Scientist: The target is the Fe-S metabolism associated domain protein from Micavibrio aeruginosavorus: MSETTLDDLIGSFSLFDDWEDKYRYIIDLGRRVPVMDPALKVDEHFVKGCTSKVWMIAGWRDGRFHFEADSDAQIIRGLIYILMLAYEGKDRAGVESVDIQQIFSDLELDQHLSPNRRNGFFAMVEKIMALARLGDA

The starting minibinder is: SREEILRFIEELEREARELRRRLRRGEGVSPDELQQLIEDLFDLFGLVEDIDPRAMDEFVRFMSRRPSVAEKLRYMLRALRRIRRRLRRA

The predicted pose of the binder on its target:
């Protein structure tokens, strides 16, 4: 967390020889995602468009974006961790400036993930951005 | 839960057997279907790490030898059978 950045992650990915090693690494990253309180795993928090179950809640505090997410799929928990590095704790300008397509490409996810997992990733991104547009009204 | 994991294993076995059947008939195997199955197997290995802690590492090493599709499907079915047996003994 304090020593892991997206740039560090992208650098680490480039050192693996095979996609299967990279995939294992993503699953290992998912172990860092906190388990969401089961009481929050309700239909209202589902991320639509995922074949796996994914829950997400988010909001703004002191001008900083915070979200929690969880999934029953280990690879999706790893993708959640990547999204946390990209979005967690950012101010509004920071959230709006994230180039998620470039991050996805830099991690070679566009080349190797199945369509289902790729669609799930971008469904989570859409949910993040929708929740971020709900400001401090 | 144990029951959810056993159902997941059964689903993966059905999918792997179907792909193996297509391969044996010369019908080809969709790269997307095979990749989805591989991804689901990784998810299973993560879920059952307590009962088969070497399964993921062994699969990664196996895949690094660039096995054929037939060898991949055979490996997956053997791994699924092993995990199912361990779950039922636990």
């Amino acid at each position: 967390m304090s020593e892991t950045t997206l740039d560090d992650l992208i650098g680490s990915f480039s050192l693996f020889d095979d996609w299967e090693d990279k995939y294992r690494y993503i699953i290992d990253l998912g172990r860092r995602v906190p388990v969401m309180d089961p009481a929050l795993k309700v239909d209202e928090h589902f991320v639509k468009g995922c074949t796996s179950k994914v829950w997400m809640i988010a909001g703004w505090r002191d001008g900083r974006f915070h979200f929690e997410a969880d999934s029953d799929a280990q690879i999706i928990r790893g993708l959640i961790y990547i999204l946390m590095l990209a979005y967690e704790g950012k101010d509004r300008a920071g959230v709006e400036s994230v180039d998620i397509q470039q991050i996805f490409s830099d991690l070679e996810l566009d080349q190797h993930l199945s369509p289902n997992r790729r669609n799930g990733f971008f469904a989570m991104v859409e949910k993040i951005m929708a929740l971020a547009r709900l400001g401090d009204a | 839960s144990r029951e959810e994991i056993l159902r997941f294993i059964e689903e993966l076995e059905r999918e792997a057997r179907e792909l193996r059947r297509r391969l044996r008939r010369g019908e080809g195997v969709s790269p997307d279907e095979l990749q989805q199955l591989i991804e689901d197997l990784f998810d299973l290995f993560g879920l059952v790490e307590d009962i088969d802690p070497r399964a993921m590492d062994e699969f990664v090493r196996f895949m690094s030898r660039r096995p054929s599709v037939a060898e991949k499907l055979r490996y997956m079915l053997r791994a699924l059978r092993r995990i199912r047996r361990r779950l039922r003994r636990a």

Colleague: All structures and outcomes here come from a prediction model, not from measurement, and real binding may differ.

Scientist: What does Phe42 to Leu, in the binder's second helix, do?

Colleague: It ranks about the same. Phe42 lies against the target's Glu20, Tyr23 and Ile27, while the smaller Leu reaches only Tyr23. Nearby, the binder's Asp43 trades a hydrogen bond to the target's Gln74 backbone for one to Tyr23, and such shifts may compensate. The starting design remains the template, the best so far.

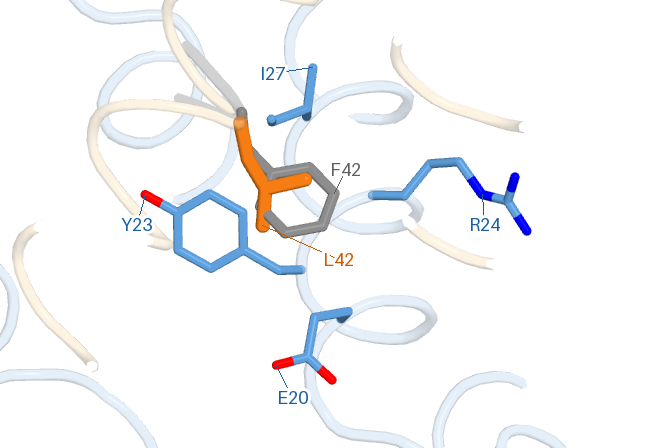
Phe42 to Leu near Glu20, Tyr23 and Ile27, with the old side chain gray, the new one orange and target residues blue. These views use one predicted model apiece and draw its polar contacts as dashes; the text goes by what most predictions agree on, which may be fewer bonds.

Scientist: What about Asp32 to Pro, Phe42 to Tyr, Asp43 to Leu and Glu49 to Arg together?

Colleague: That variant ranks far worse and is dropped. The model cannot place it reliably, so the causes are guesses. Leu cannot replace Asp43's salt bridge to the target's Arg117 or its hydrogen bonds to the backbone of Gln74 and Ile75. Arg49 would also put a positive charge beside the target's Arg31, formerly Glu49's partner.

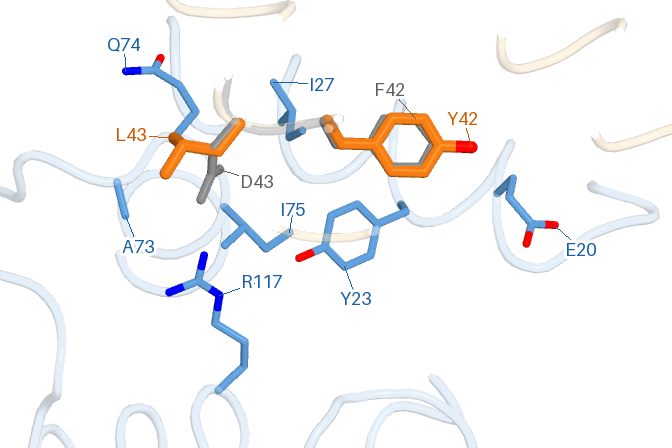
Asp43 to Leu and Phe42 to Tyr, laid onto the template's pose near Tyr23, Gln74, Ile75 and Arg117.

Scientist: And Gln36 to Glu, in the same helix?

Colleague: Predicted affinity rises, making this the template. Gln36 hydrogen-bonds to the target's Ser114 and Asn116. Glu keeps the Asn116 bond and nestles against that residue, while the binder's Glu39 gains contacts with Tyr23, Ile75 and Arg117. A negative charge plausibly suits a patch so close to Arg117.

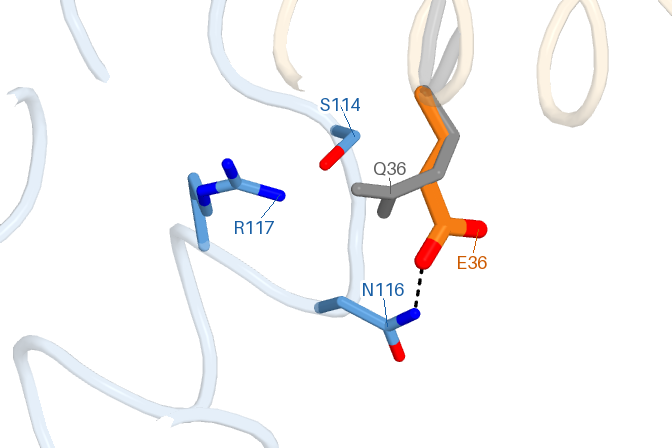
Gln36 to Glu beside Ser114, Asn116 and Arg117.

Scientist: How about Glu36 to Asn, Glu39 to Asp, Asp40 to Asn and Val60 to Ala?

Colleague: It falls far behind in the prediction, with no trustworthy pose, so the template stays. The mutations shorten or neutralize acidic side chains near the target's Arg117 and trim the third helix where it meets Glu20. Their separate effects are unknown.

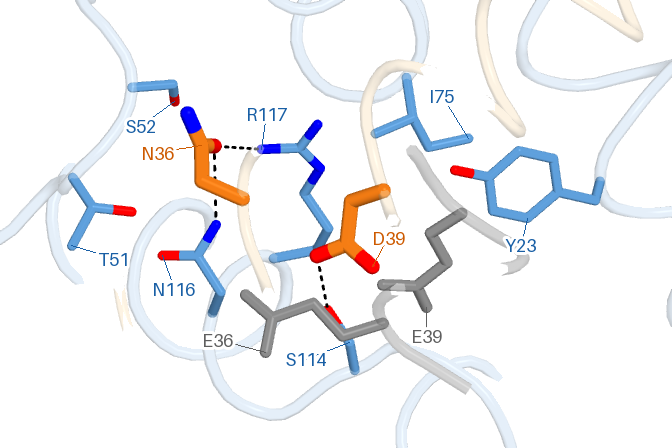
Glu39 to Asp and Glu36 to Asn near Tyr23, Ser114, Asn116 and Arg117.

Scientist: What happens with Glu39 to Met?

Colleague: It underperforms in silico, and Glu stays. Met fills much the same space among the target's Tyr23, Ile75, Ser114 and Arg117, but gives up the hydrogen bonds to Tyr23 and Ser114 and the salt bridge to Arg117. This spot seems to need a polar tip.

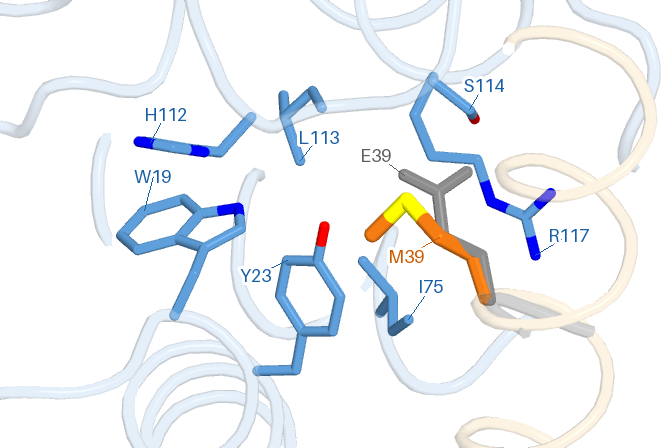
Glu39 to Met among Tyr23, Ile75, Leu113, Ser114 and Arg117.

Scientist: And Gln35 to Leu, Glu36 to Asp, Glu39 to Asn and Phe42 to Tyr?

Colleague: The combination ranks worse and is set aside. Leu35 rests along the target's His112 to Ser114 but loses Gln's hydrogen bond to Tyr23. Asn39 keeps its hydrogen bonds, the Arg117 salt bridge passes to Asp36, and Tyr42 touches only Tyr23. No single mutation can be blamed.

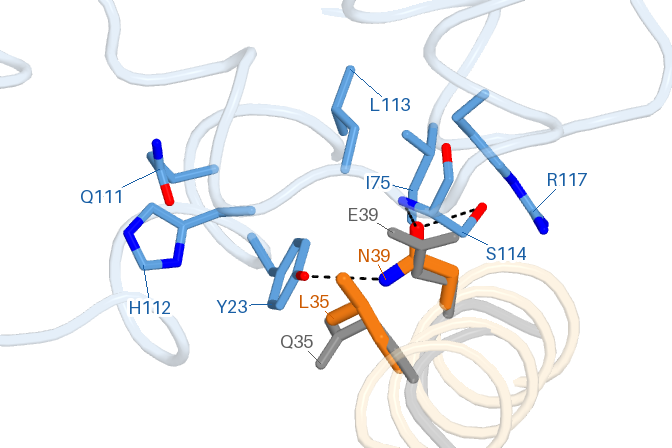
Glu39 to Asn and Gln35 to Leu near Tyr23, His112, Leu113 and Ser114.

Scientist: What about Asp32 to Ile, Glu49 to Phe, Asp57 to Tyr and Ser64 to Arg?

Colleague: Predicted affinity is essentially unchanged, so the template holds. Ile32 leaves the target's Pro115, Phe49 leans on Arg31 without a salt bridge, and Tyr57 lets go of Arg24. Arg64, however, pairs with the target's Asp21, which may offset those losses.

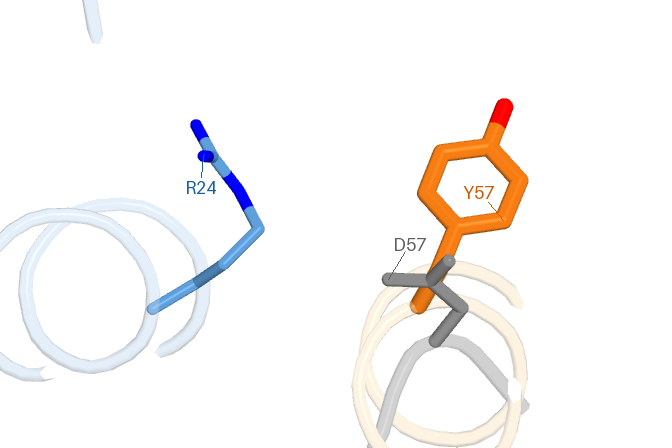
Asp57 to Tyr near Arg24.

Scientist: And just Gln35 to Leu with Phe42 to Tyr?

Colleague: The pair is predicted to diminish binding and is not kept. Leu35 touches the target's Leu113 and Ser114 but loses Trp19 and the hydrogen bond to Tyr23. Tyr42 keeps Tyr23 but loses Glu20 and Ile27. Either change could be responsible.

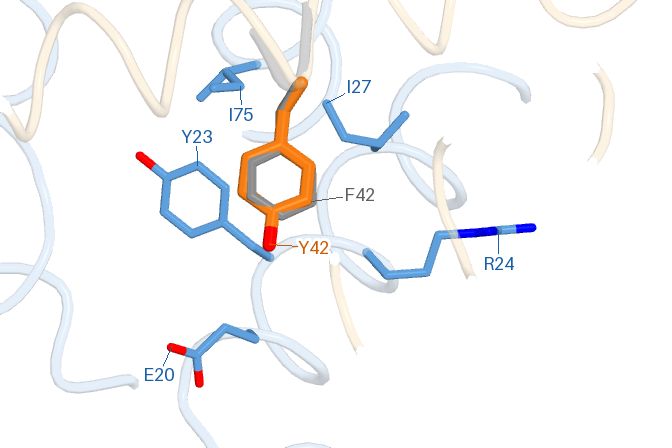
Phe42 to Tyr near Glu20, Tyr23 and Ile27.

Scientist: What does Ser64 to Lys do, in the third helix?

Colleague: It comes out far ahead in the prediction and becomes the template. Ser only grazes the target's Asp18, whereas Lys forms salt bridges with Asp18 and Asp21, and the binder's Arg66 now pairs with Glu20. A long, positive side chain appears well matched to this acidic patch, as Arg64's pairing also suggests.

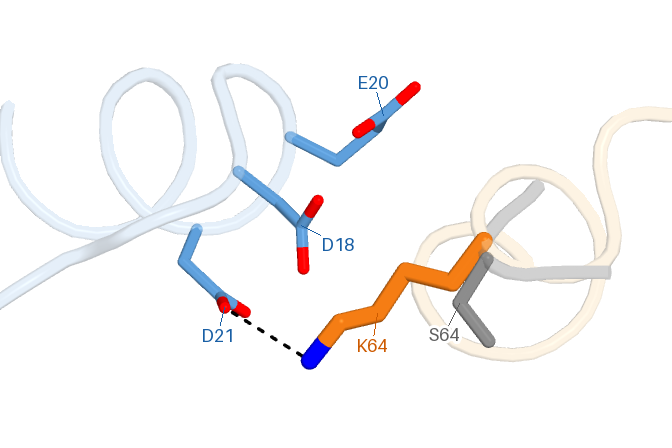
Ser64 to Lys beside Asp18, Glu20 and Asp21.

Scientist: How does Glu39 to Gln fare?

Colleague: Predicted affinity falls, so Glu remains. Gln keeps the hydrogen bonds to the target's Tyr23 and Ser114 and adds others to Arg117 and the His112 backbone, but cannot form the salt bridge. The binder's Glu36 also loses its bond to Asn116, and Lys64 its pairing with Asp18. In this setting the gains apparently fall short.

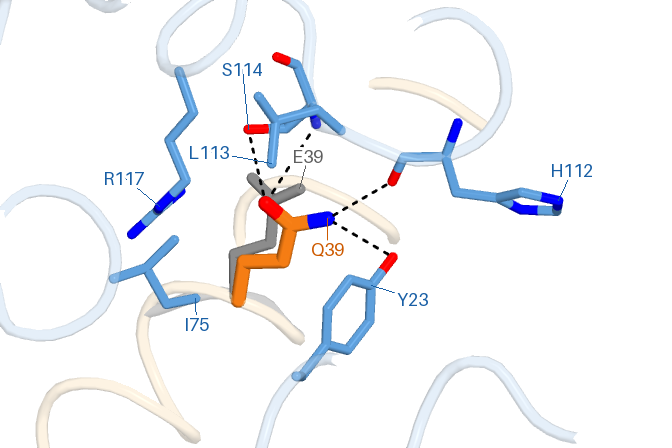
Glu39 to Gln among Tyr23, His112, Ser114 and Arg117.

Scientist: And Glu36 to Ser?

Colleague: This variant ranks worse, and Glu36 stays. Ser loses the hydrogen bond to the target's Asn116 and only brushes Ser114 and Arg117. It probably lacks both the reach and the charge for this patch.

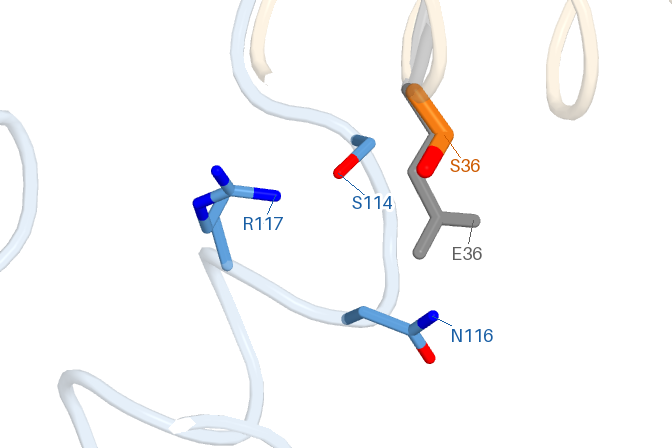
Glu36 to Ser near Ser114, Asn116 and Arg117.

Scientist: What about Phe42 to Tyr alone?

Colleague: It comes out level, leaving the template unchanged. The ring still lies against the target's Tyr23, and a hydrogen bond to Glu20's backbone replaces a simple contact with that residue. That looks like an even trade.

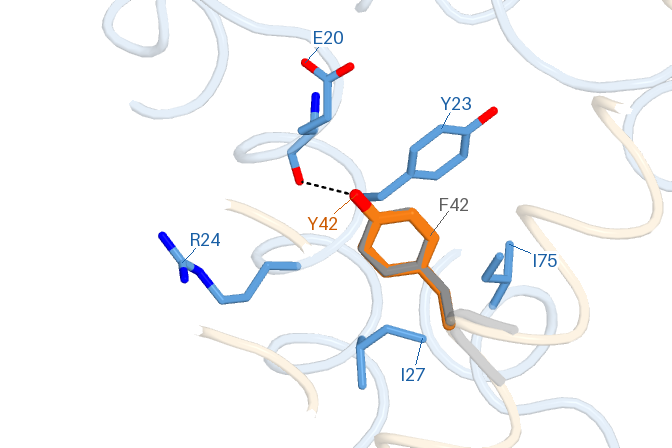
Phe42 to Tyr beside Glu20 and Tyr23.

Scientist: And Asp40 to Glu, in the second helix?

Colleague: The mutation is predicted to diminish binding and is dropped. Asp40 forms a salt bridge with the target's Arg117, which Glu hardly reaches. The charge is the same, so the extra carbon probably misplaces the carboxylate.

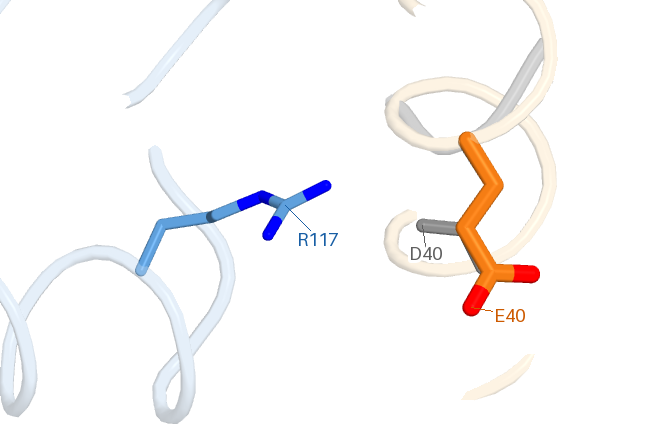
Asp40 to Glu near Arg117.

Scientist: What about Asp57 to Glu, in the third helix?

Colleague: It underperforms in silico, so Asp stays. The salt bridge to the target's Arg24 fades to a glancing contact, and the binder's Lys64 loses its pairing with Asp18. Geometry may matter here too, although the earlier variant containing Tyr57 holds level without the Arg24 bridge.

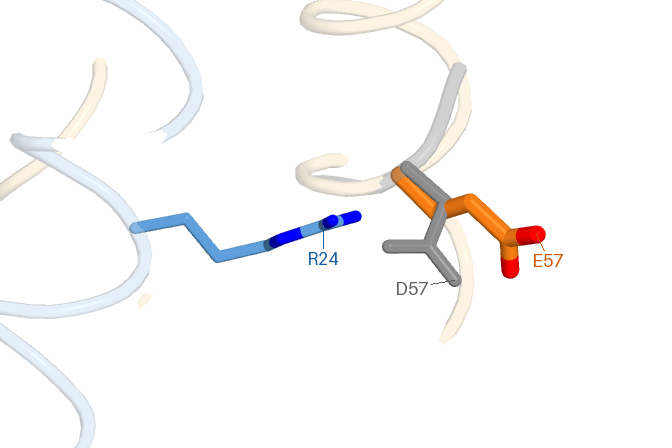
Asp57 to Glu near Arg24.

Scientist: What happens with Glu39 to Gln and Phe42 to Tyr together?

Colleague: The pair outperforms the template in silico and replaces it, though neither mutation helps alone. Gln39 again trades its salt bridge for hydrogen bonds, and now also touches the target's Leu113. Tyr42 bonds to Glu20's backbone and also reaches Ile27, while the binder's Gln35 switches its hydrogen bond from Tyr23 to the His112 backbone. These residues sit about a helical turn apart and may settle better together, but the contacts only partly explain the gain.

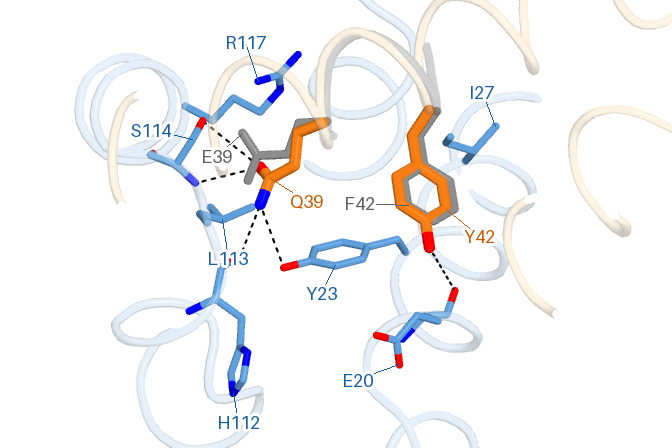
Glu39 to Gln and Phe42 to Tyr near Glu20, Tyr23, Ile27, Leu113 and Arg117.

Scientist: And Glu36 to Thr, Glu49 to Leu, Val60 to Ile and Lys64 to Met?

Colleague: Predicted affinity falls sharply, no dependable pose emerges, and the variant is discarded. In this template Glu36 pairs with the target's Arg117, Glu49 with Arg31, and Lys64 with Asp21. Removing those charges together is a plausible cause, though the bulkier Ile60 could contribute.

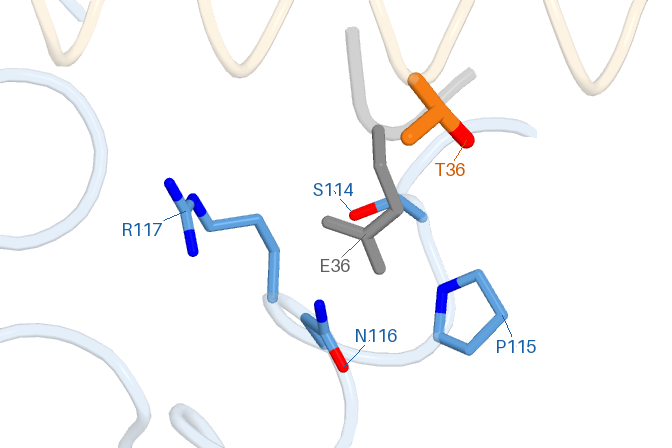
Glu36 to Thr near Ser114, Pro115, Asn116 and Arg117.

Scientist: How about Asp40 to Ser?

Colleague: It comes out behind in the prediction, so Asp40 stays. Ser offers the target's Arg117 a hydrogen bond in place of a salt bridge, and the binder's Glu36 loses contacts with Pro115 and Asn116. Taken with the Glu40 result, this suggests that both charge and length matter.

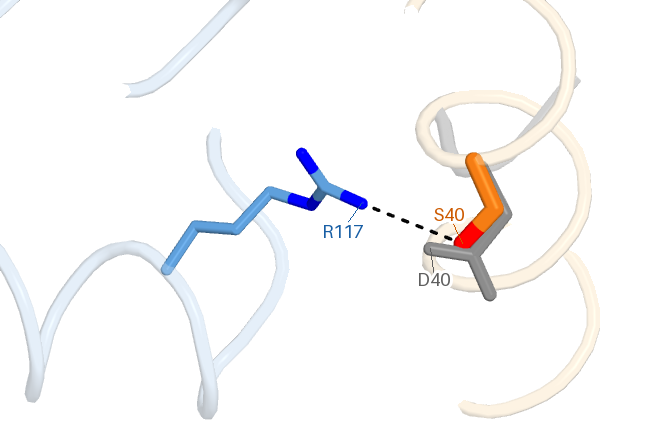
Asp40 to Ser beside Arg117.

Scientist: What about Glu10 to Ser, Pro31 to Arg, Gln35 to Leu and Gly46 to Ala?

Colleague: Together they are predicted to boost binding, and all enter the template. The binder's new Arg31 hydrogen-bonds to the target's Gln111 backbone, where Pro made no lasting contact. Ala46 fits against Ile27 and Gln74, which Gly only skims, and may also steady the helix. Leu35 stays against Ser114 but gives up the bond to His112. Position 10, in the first helix, is away from the interface. The credit cannot be divided, and Leu35 also appears in variants that rank worse.

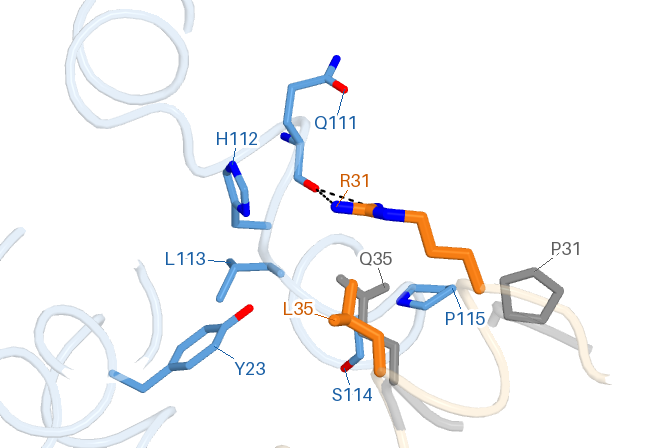
Gln35 to Leu and Pro31 to Arg near Gln111, His112 and Ser114.

Scientist: And Leu41 to Met, in the second helix?

Colleague: The ranking hardly moves, and Leu stays. Neither side chain makes lasting contact with the target, which fits a neutral swap between similar hydrophobic residues.

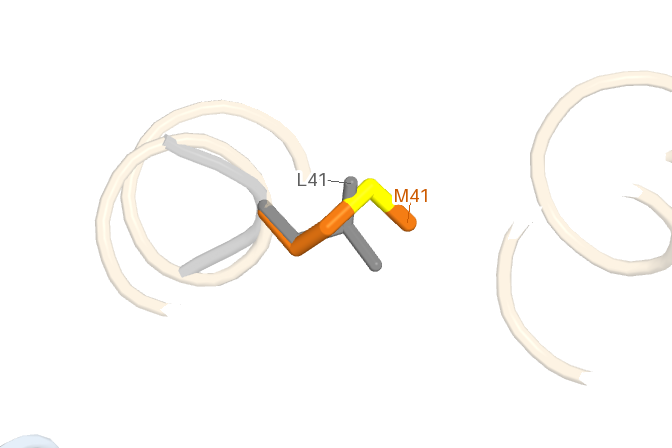
Leu41 to Met, with no target residue close enough to be drawn.

Scientist: Which design is best overall?

Colleague: The current template, which ranks far better than the start and has a confidently predicted interface. It carries Glu10 to Ser, Pro31 to Arg, Gln35 to Leu, Gln36 to Glu, Glu39 to Gln, Phe42 to Tyr, Gly46 to Ala and Ser64 to Lys.

Its sequence is: SREEILRFISELEREARELRRRLRRGEGVSRDELLELIQDLYDLFALVEDIDPRAMDEFVRFMKRRPSVAEKLRYMLRALRRIRRRLRRA

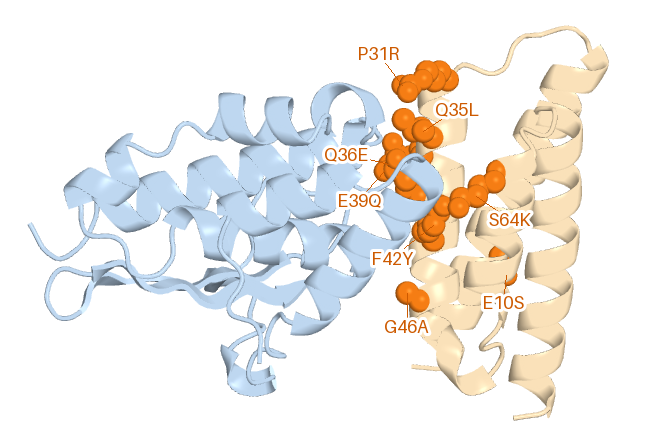
The final complex, with the target pale blue, the binder pale orange and side chains that differ from the start as orange spheres.

Scientist: So what does this target want from a binder?

Colleague: The predictions favor acidic side chains on the second helix around the target's Arg117: Glu at 36, Asp at 40, and the retained Asp43, which also bonds to the backbone of Gln74 and Ile75. Position 39 suits a long polar residue that hydrogen-bonds to Tyr23 and Ser114, with Gln preferred only alongside Tyr42. Tyr42 and Ala46 cover the target's Ile27, though Ala46 is never tested alone.

On the third helix, the clearest gain is Lys64 facing the target's Asp18 and Asp21, while Asp57 is favored over Glu opposite Arg24. The predictions argue against Ser at 36 or 40, Met at 39, lengthening Asp40 or Asp57 to Glu, and stripping several interface charges at once.